The target is an ABM domain-containing protein from Bacteroidota.

Target sequence: MSFLSTIRLHASVSIKPENWDKFQQMVSKVKNIVASEEPGNVLTHETYYHENSFDCLIVEAYANENAFLEHLKKIQPLMNQYTINWNVNRMELCGLLSAETVSILKESVKEGEFIFYDKIF

Starting nanobody, numbered sequentially rather than by an antibody scheme: EVQLVESGGGQVETGGSLRLSCQASGSVFAIRLRAWFRQRPGKEREFVATIGRRATTGTYGSSVKGRFTISRDNAKSTVYLQMNSLKPEDTAVYYCYARMPRSTSWGQGTQVTVSS

Modelled complex:
């Protein structure tokens, strides 16, 4: 029973300064993709940037694992098209997720920290 | 809206120094970060230096670290790029950059030419 199984993702990333304008274009296109997704699937998808650097915090929330996986499918072509060299410094993934999904996200973080928080009832 | 005007470019011999200035006008209190970029002949625009609104020291691209210094004068809404130990590969158009919460602004650029 997948009752109230919100998925949350926080990612701190460093954007190479010369890629900043391209990164902003990508963020704008992600917002358009989110707007096209099933209503209620994406609860939060926000990008914040640090006032003194080119670092960003990306904050995401999804209704459940299926909503999260559907989002990942929808953004994959955009991510392939936008080859932005950025460094994921830290990714925190929270919620009721299959081991396969957790493994996919863990492997996407090459040199940074990946932390999974399972849900307590 | 923010407008940026660079000055201080010119021709200098290898080993010489130049100081670039970038004066901002308009909604200057909205600026969160100032930076310098450059475009060398036949190359894409590349990062040189940045200084955030609250930072006391700059961050630099690897090719200029130790030779270039970014600084700011908030009273004049101006940032500076002190360029020392100049090399021919520093020849480029130098662009001033500002980031605001919802926008960015670029200057028109100033030419720096470093001769042998």
């Amino acid at each position: 029973m997948s009752f109230l199984s919100t998925i949350r993702l926080h990612a701190s990333v460093s954007i190479k300064p010369e890629n900043w304008d391209k990164f902003q274009q990508m963020v704008s296109k992600v917002k358009n993709i989110v707007a096209s997704e099933e209503p209620g699937n994406v609860l939060t998808h926000e990008t914040y940037y640090h006032e003194n650097s080119f670092d960003c915090l990306i904050v995401e929330a999804y209704a459940n694992e299926n909503a999260f996986l559907e989002h990942l499918k929808k953004i994959q072509p955009l991510m392939n098209q936008y080859t932005i060299n950025w460094n994921v410094n830290r990714m925190e993934l929270c919620g009721l997720l299959s081991a396969e999904t957790v493994s996919i996200l863990k492997e996407s973080v090459k040199e940074g920290e990946f932390i999974f928080y399972d849900k307590i009832f | 809206e923010v407008q940026l005007v660079e000055s201080g470019g010119g021709q200098v011999e290898t080993g010489g120094s130049l100081r670039l200035s970038c004066q901002a006008s308009g909604s200057v209190f909205a600026i969160r970060l100032r930076a310098w970029f450059r475009q060398r002949p036949g190359k894409e625009r590349e990062f040189v230096a940045t200084i955030g609104r609250r930072a006391t020291t700059g961050t630099y691209g690897s090719s200029v670290k130790g030779r270039f210094t970014i600084s700011r004068d908030n009273a004049k809404s101006t940032v500076y790029l002190q360029m020392n130990s100049l090399k021919p590969e520093d020849t480029a158009v130098y662009y001033c950059y500002a980031r605001m919460p919802r926008s960015t602004s670029w200057g028109q650029g100033t030419q720096v030419t470093v001769s042998s």

All structures here, and all gains or losses in binding, are computed rather than measured.

## Trial 1: R99W

R99, in the binder's CDR3, rests against target W20 and Y49 and hydrogen-bonds to the backbone of target H50 and S53. With R99W, would the complex be more or less stable than with the starting design?

It is predicted to be more stable, and this design becomes the current lead. W99 gives up those hydrogen bonds but lies against target W20, Q24 and Y49. The pose shifts: binder F47 meets target F54, and the backbones of binder G52 and R54 bond to target N52 and E51, respectively. Binder L33 loses target S53, and binder Y97 loses target F54. The broad indole probably suits this aromatic patch, though the shift may also contribute.

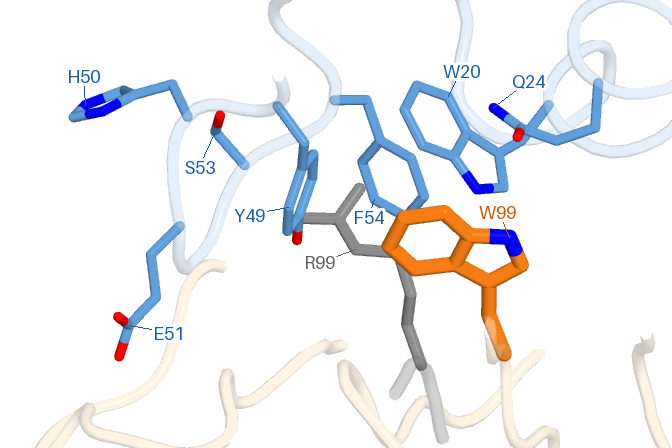
R99W beside target W20, Q24, Y49 and F54, with the old side chain gray, the new one orange and target residues blue. The close-ups each come from a single predicted structure, whose polar contacts are dashed; the description keeps to bonds found in a majority of the models.

## Trial 2: T50S

T50, in the binder's CDR2, touches the ring of target F54. How does the replacement T50S change binding?

It erodes predicted binding, so T50 stays. The model finds no reliable pose from which to read new contacts. Serine keeps threonine's hydroxyl but lacks its methyl group, which suggests that this small nonpolar surface matters against F54.

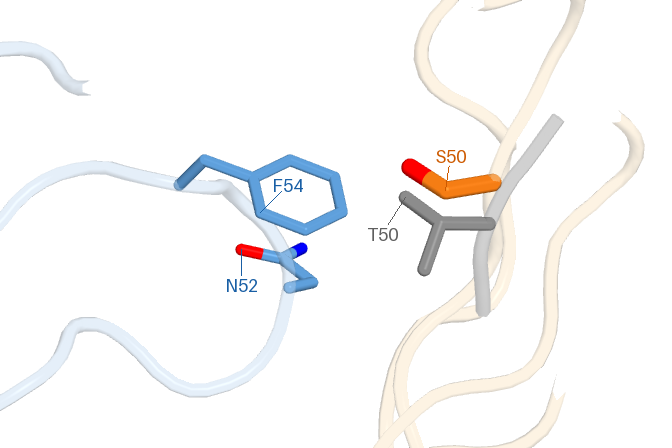
T50S with target N52 and F54.

## Trial 3: Y97V

In the current lead, CDR3 residue Y97 lies against target D21 and hydrogen-bonds to it. What binding outcome is expected from Y97V?

Binding is likely to be greatly impaired, and the variant cannot be placed on the target with confidence. Valine is short and has no side-chain hydrogen-bond donor, so it presumably can neither reach the aspartate nor satisfy it.

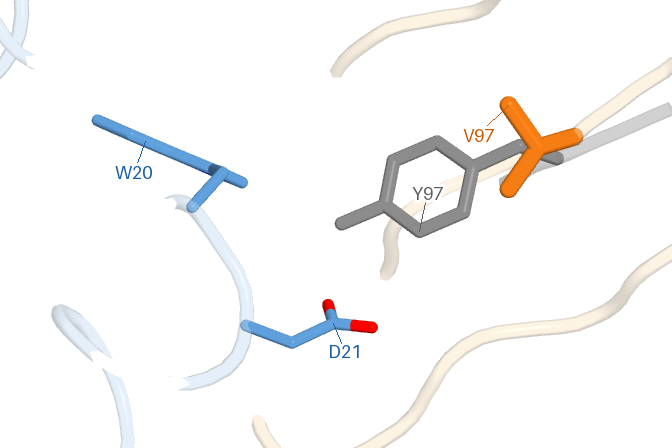
Y97V with target W20 and D21.

## Trial 4: G52T

Binder G52, in CDR2, uses its backbone to hydrogen-bond to target N52. How would you characterise the effect of G52T?

It is strongly unfavourable in the prediction, and no dependable pose emerges. Glycine fits tight spaces and adopts backbone angles that other residues resist. A branched threonine may crowd the target loop or bend CDR2 away from N52.

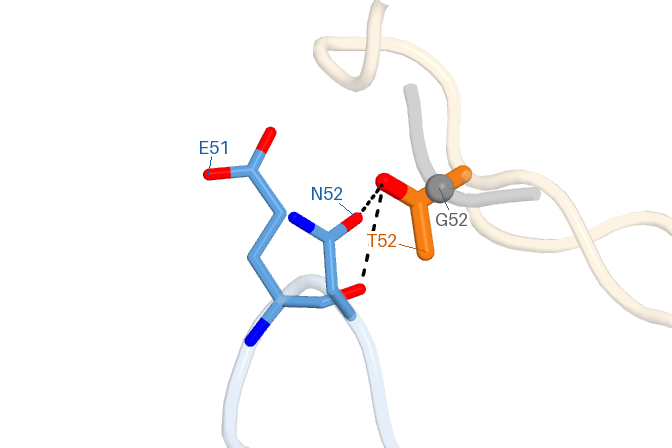
G52T near target E51 and N52.

## Trial 5: R54N

Binder R54, also in CDR2, holds target E51 through a salt bridge, side-chain packing and a backbone hydrogen bond. Would R54N make the complex more or less stable?

The complex is predicted to be much less stable, and its arrangement is uncertain. Asparagine is neutral and shorter than arginine, so lost charge pairing and reach toward the glutamate are probably part of the cost.

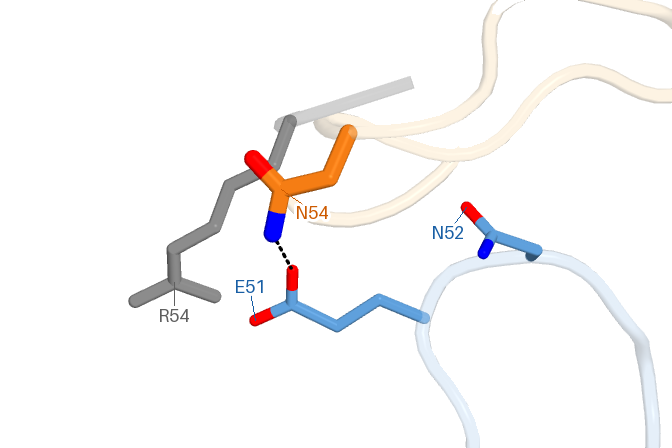
R54N near target E51 and N52.

## Trial 6: Y97R

Binder Y97 offers target D21 both a packing surface and a hydrogen bond. What does Y97R do to binding?

It sharply erodes modelled binding and leaves no trustworthy pose. Arginine could in principle pair with aspartate, but opposite charges also need suitable geometry. Together with the valine result, this suggests that the site depends on tyrosine's rigid ring and the placement of its hydroxyl.

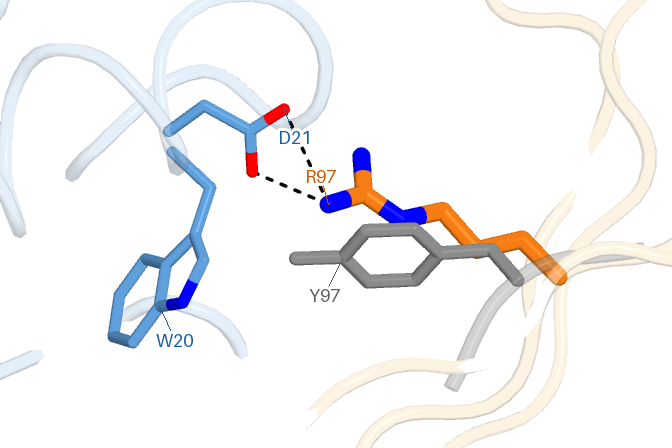
Y97R with target W20 and D21.

## Trial 7: W99L

Binder W99 sits against target W20, Q24 and Y49. How is W99L expected to compare with the current lead?

Binding is likely impaired, and the new contacts cannot be assigned reliably. Leucine is hydrophobic, but it is smaller than tryptophan and has no flat face. Nonpolar character alone seems insufficient for this patch.

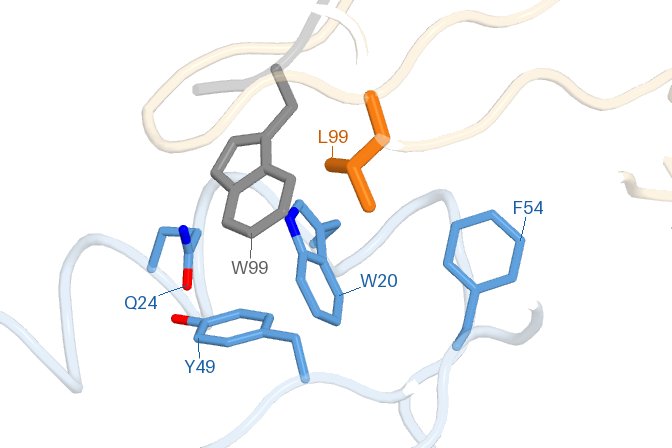
W99L among target W20, Q24, Y49 and F54.

## Trial 8: W99Y

The replacement W99Y puts a different aromatic residue where the binder's indole meets target W20, Q24 and Y49. Is the effect favourable, unfavourable or neutral?

The computed effect is strongly unfavourable, with no convincing pose. Tyrosine's single ring may cover the patch poorly, or its hydroxyl may land in an awkward place. No contacts are available to explain why it fares worse than leucine.

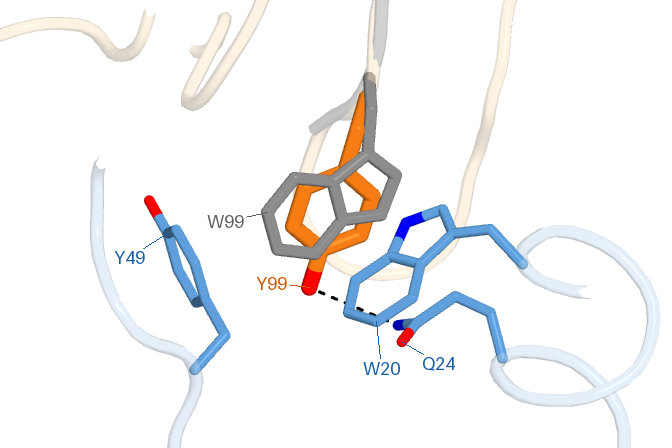
W99Y among target W20, Q24 and Y49.

## Trial 9: L33Q

In the current lead, CDR1 residue L33 leans on target Y49 and F54. If L33Q went into the binder, would the complex gain or lose stability?

It is predicted to gain stability, and L33Q joins R99W in the current lead. Q33 trades the leucine's packing for a hydrogen bond to the backbone of target S53. Elsewhere, the backbone of binder R102 gains a bond to target Q24. Glutamine probably helps by satisfying a polar backbone group at the edge of the aromatic patch, which leucine's side chain cannot do.

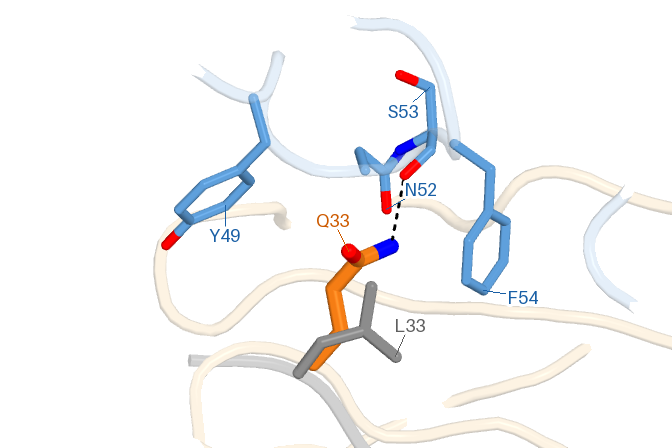
L33Q beside target Y49, N52, S53 and F54.

## Trial 10: R54G

Binder R54 still lies along target E51, with both a salt bridge and a backbone hydrogen bond. How does R54G alter binding?

It weakens predicted binding, so R54 is retained. G54 preserves the backbone bond to E51 but loses the packing and the salt bridge, which suggests that the side chain adds something of its own. The contacts do not show why glycine costs less than asparagine did in the earlier lead.

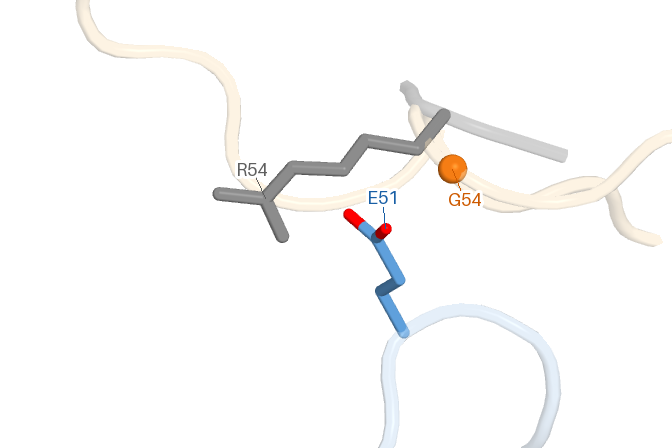
R54G with target E51.

## Trial 11: W99M

With Q33 in place, binder W99 continues to touch target W20, Q24 and Y49. What outcome should be expected from W99M?

Predicted binding falls far below that of the current lead. M99 touches target W20, Y49 and F54 but no longer Q24. Binder R102 also loses its backbone bond to Q24, while binder R32 gains a hydrogen bond to target Y49. A slim, flexible methionine apparently cannot substitute for an indole that spans both the aromatic residues and Q24.

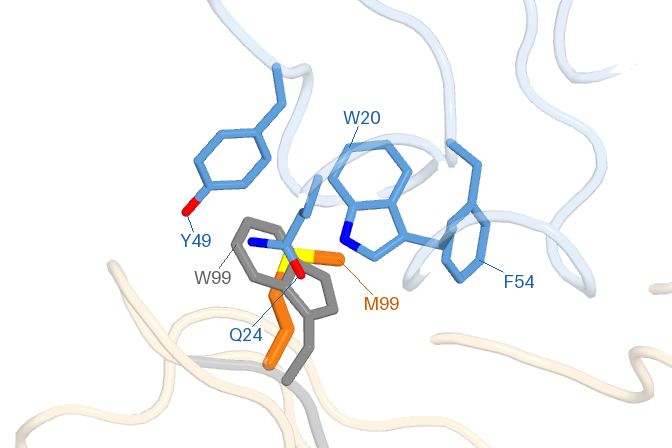
W99M among target W20, Q24, Y49 and F54.

## Trial 12: S103T

S103, in the binder's CDR3, makes light contact with target Q24. What is the effect of S103T on binding?

It is neutral: computed binding is about the same, and the current lead keeps S103. T103 likewise only grazes Q24, so the added methyl group seems to find little to grip or collide with.

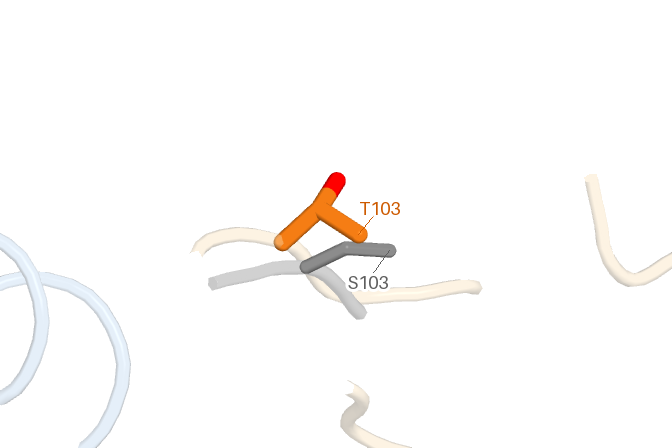
S103T, with no target residue near enough to be drawn.

## Trial 13: T104S

Binder T104, next along CDR3, presses against target D21 and hydrogen-bonds to it. Would the complex be more or less stable with T104S?

It is modelled as more stable, and T104S is carried forward. S104 keeps the hydrogen bond without the packing. Binder Y97 now packs against D21, binder W106 hydrogen-bonds to the same aspartate, and the backbone of binder S103 bonds to target Q24. Removing the methyl group plausibly lets these neighbours settle closer to the target helix. The same replacement is predicted to hurt at binder position 50, where the partner is a nonpolar ring.

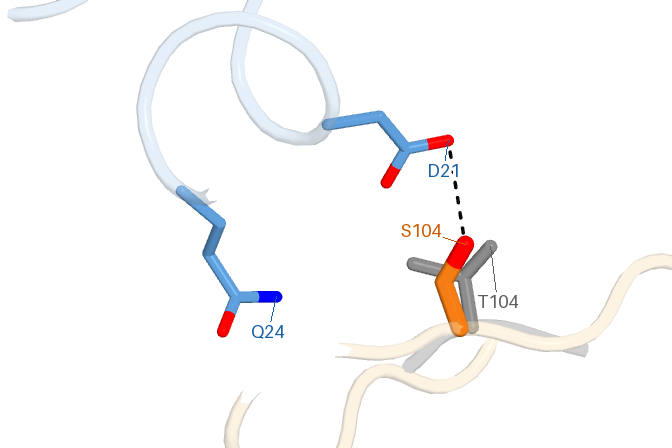
T104S beside target D21 and Q24.

## Trial 14: G52P

The backbone of binder G52 remains hydrogen-bonded to target N52. How does G52P change binding?

It severely erodes predicted binding, and no reliable pose is found. Proline restricts the backbone, has no amide hydrogen to donate and adds bulk. Since threonine also fares badly, the position probably needs glycine's small size or its conformational freedom.

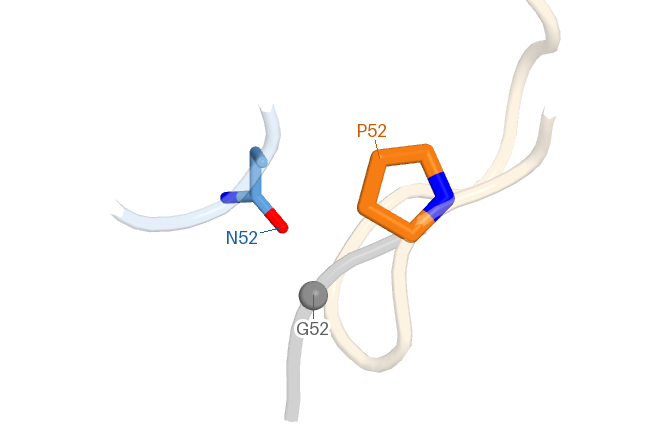
G52P with target N52.

## Trial 15: S104R

Binder S104 forms a hydrogen bond with target D21. How is S104R expected to bind relative to the current lead?

It is expected to bind far more weakly. R104 does lie against D21 and forms a salt bridge with it, but the backbones of binder R102 and S103 both lose their bonds to target Q24. Accommodating the long side chain probably displaces this stretch of CDR3, at a cost greater than the new charge pair repays.

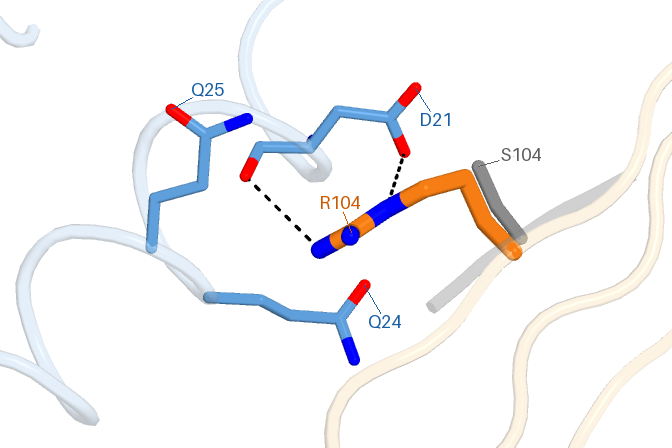
S104R beside target D21, Q24 and Q25.

## Trial 16: R54K

In the current lead, binder R54 touches target E51 and bonds to it through its own backbone, now without a modelled salt bridge. How would you describe the effect of R54K?

The predicted effect is about neutral, and R54 stays. K54 reproduces both the packing and the backbone bond. Set beside the asparagine and glycine results, this suggests that a long, positively charged side chain serves here, whether arginine or lysine.

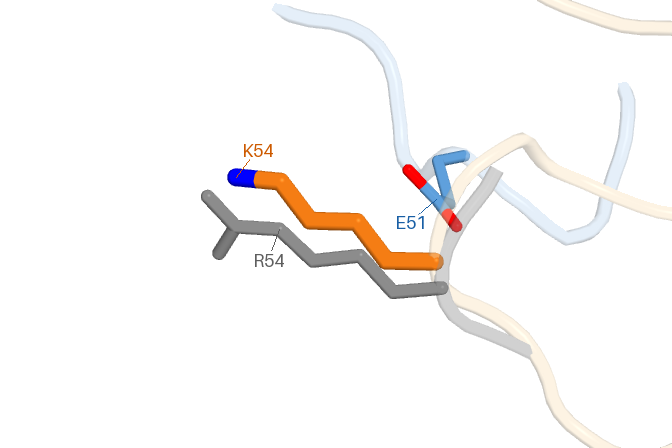
R54K with target E51.

## Trial 17: G58Q

G58, in the binder's CDR2, just brushes target N52. Would G58Q leave the complex more or less stable?

It is predicted to be far less stable, with no dependable pose, so G58 is kept. The faint original contact does not explain so large a loss. Glycine may be needed to shape CDR2, or there may be no room for a side chain.

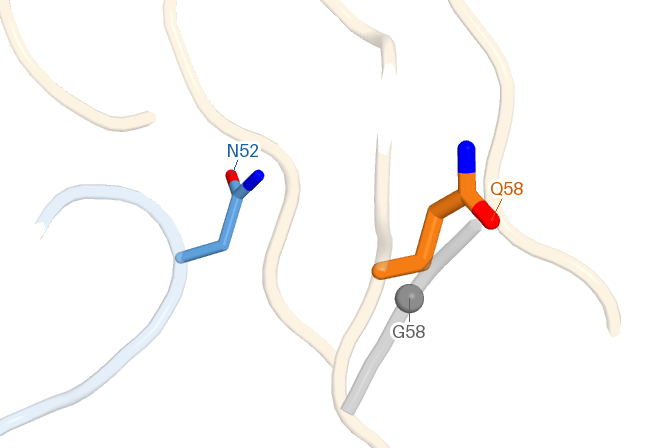
G58Q with target N52.

## What this target wants

The best design overall carries R99W, L33Q and T104S. It is predicted to bind far better than the starting nanobody, and its interface is modelled with moderate confidence.

Final sequence: EVQLVESGGGQVETGGSLRLSCQASGSVFAIRQRAWFRQRPGKEREFVATIGRRATTGTYGSSVKGRFTISRDNAKSTVYLQMNSLKPEDTAVYYCYAWMPRSSSWGQGTQVTVSS

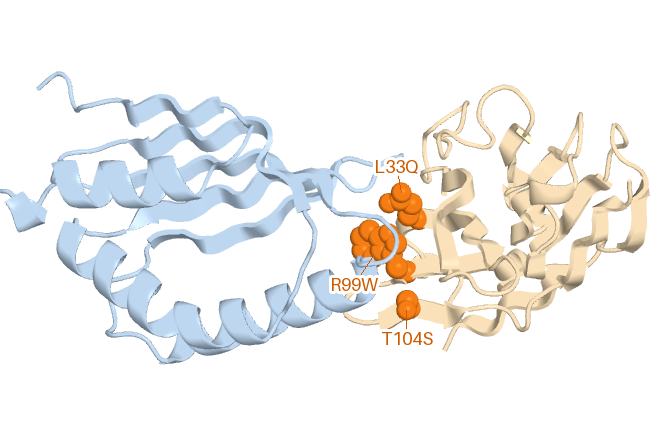
The whole final complex, with the target pale blue, the binder pale orange and the side chains that differ from the start as orange spheres.

Against target W20, Q24 and Y49, the predictions favour tryptophan at binder position 99 over arginine, leucine, tyrosine or methionine. Around target D21, they favour tyrosine at 97 and a small hydroxyl-bearing residue, serine, at 104. This combination appears to leave the CDR3 backbone free to bond to target Q24, while position 103 accepts either serine or threonine.

Along the target loop from E51 to F54, the predictions favour binder glutamine at 33 for the S53 backbone, threonine at 50 against F54, and arginine or lysine at 54 alongside E51. Glycine is preferred at binder 52 and 58, near target N52. Binder framework residues F37 and F47 also cover target P17 and its surroundings, though no trial tests them.

The predictions argue against adding bulk at those glycines, trimming the side chains at binder 50 and 54, or giving up the rings at 97 and 99. They also discourage placing arginine at 97 or 104 simply because target D21 is acidic. At this site, fit and backbone hydrogen bonds appear to count for more than an extra charge pair.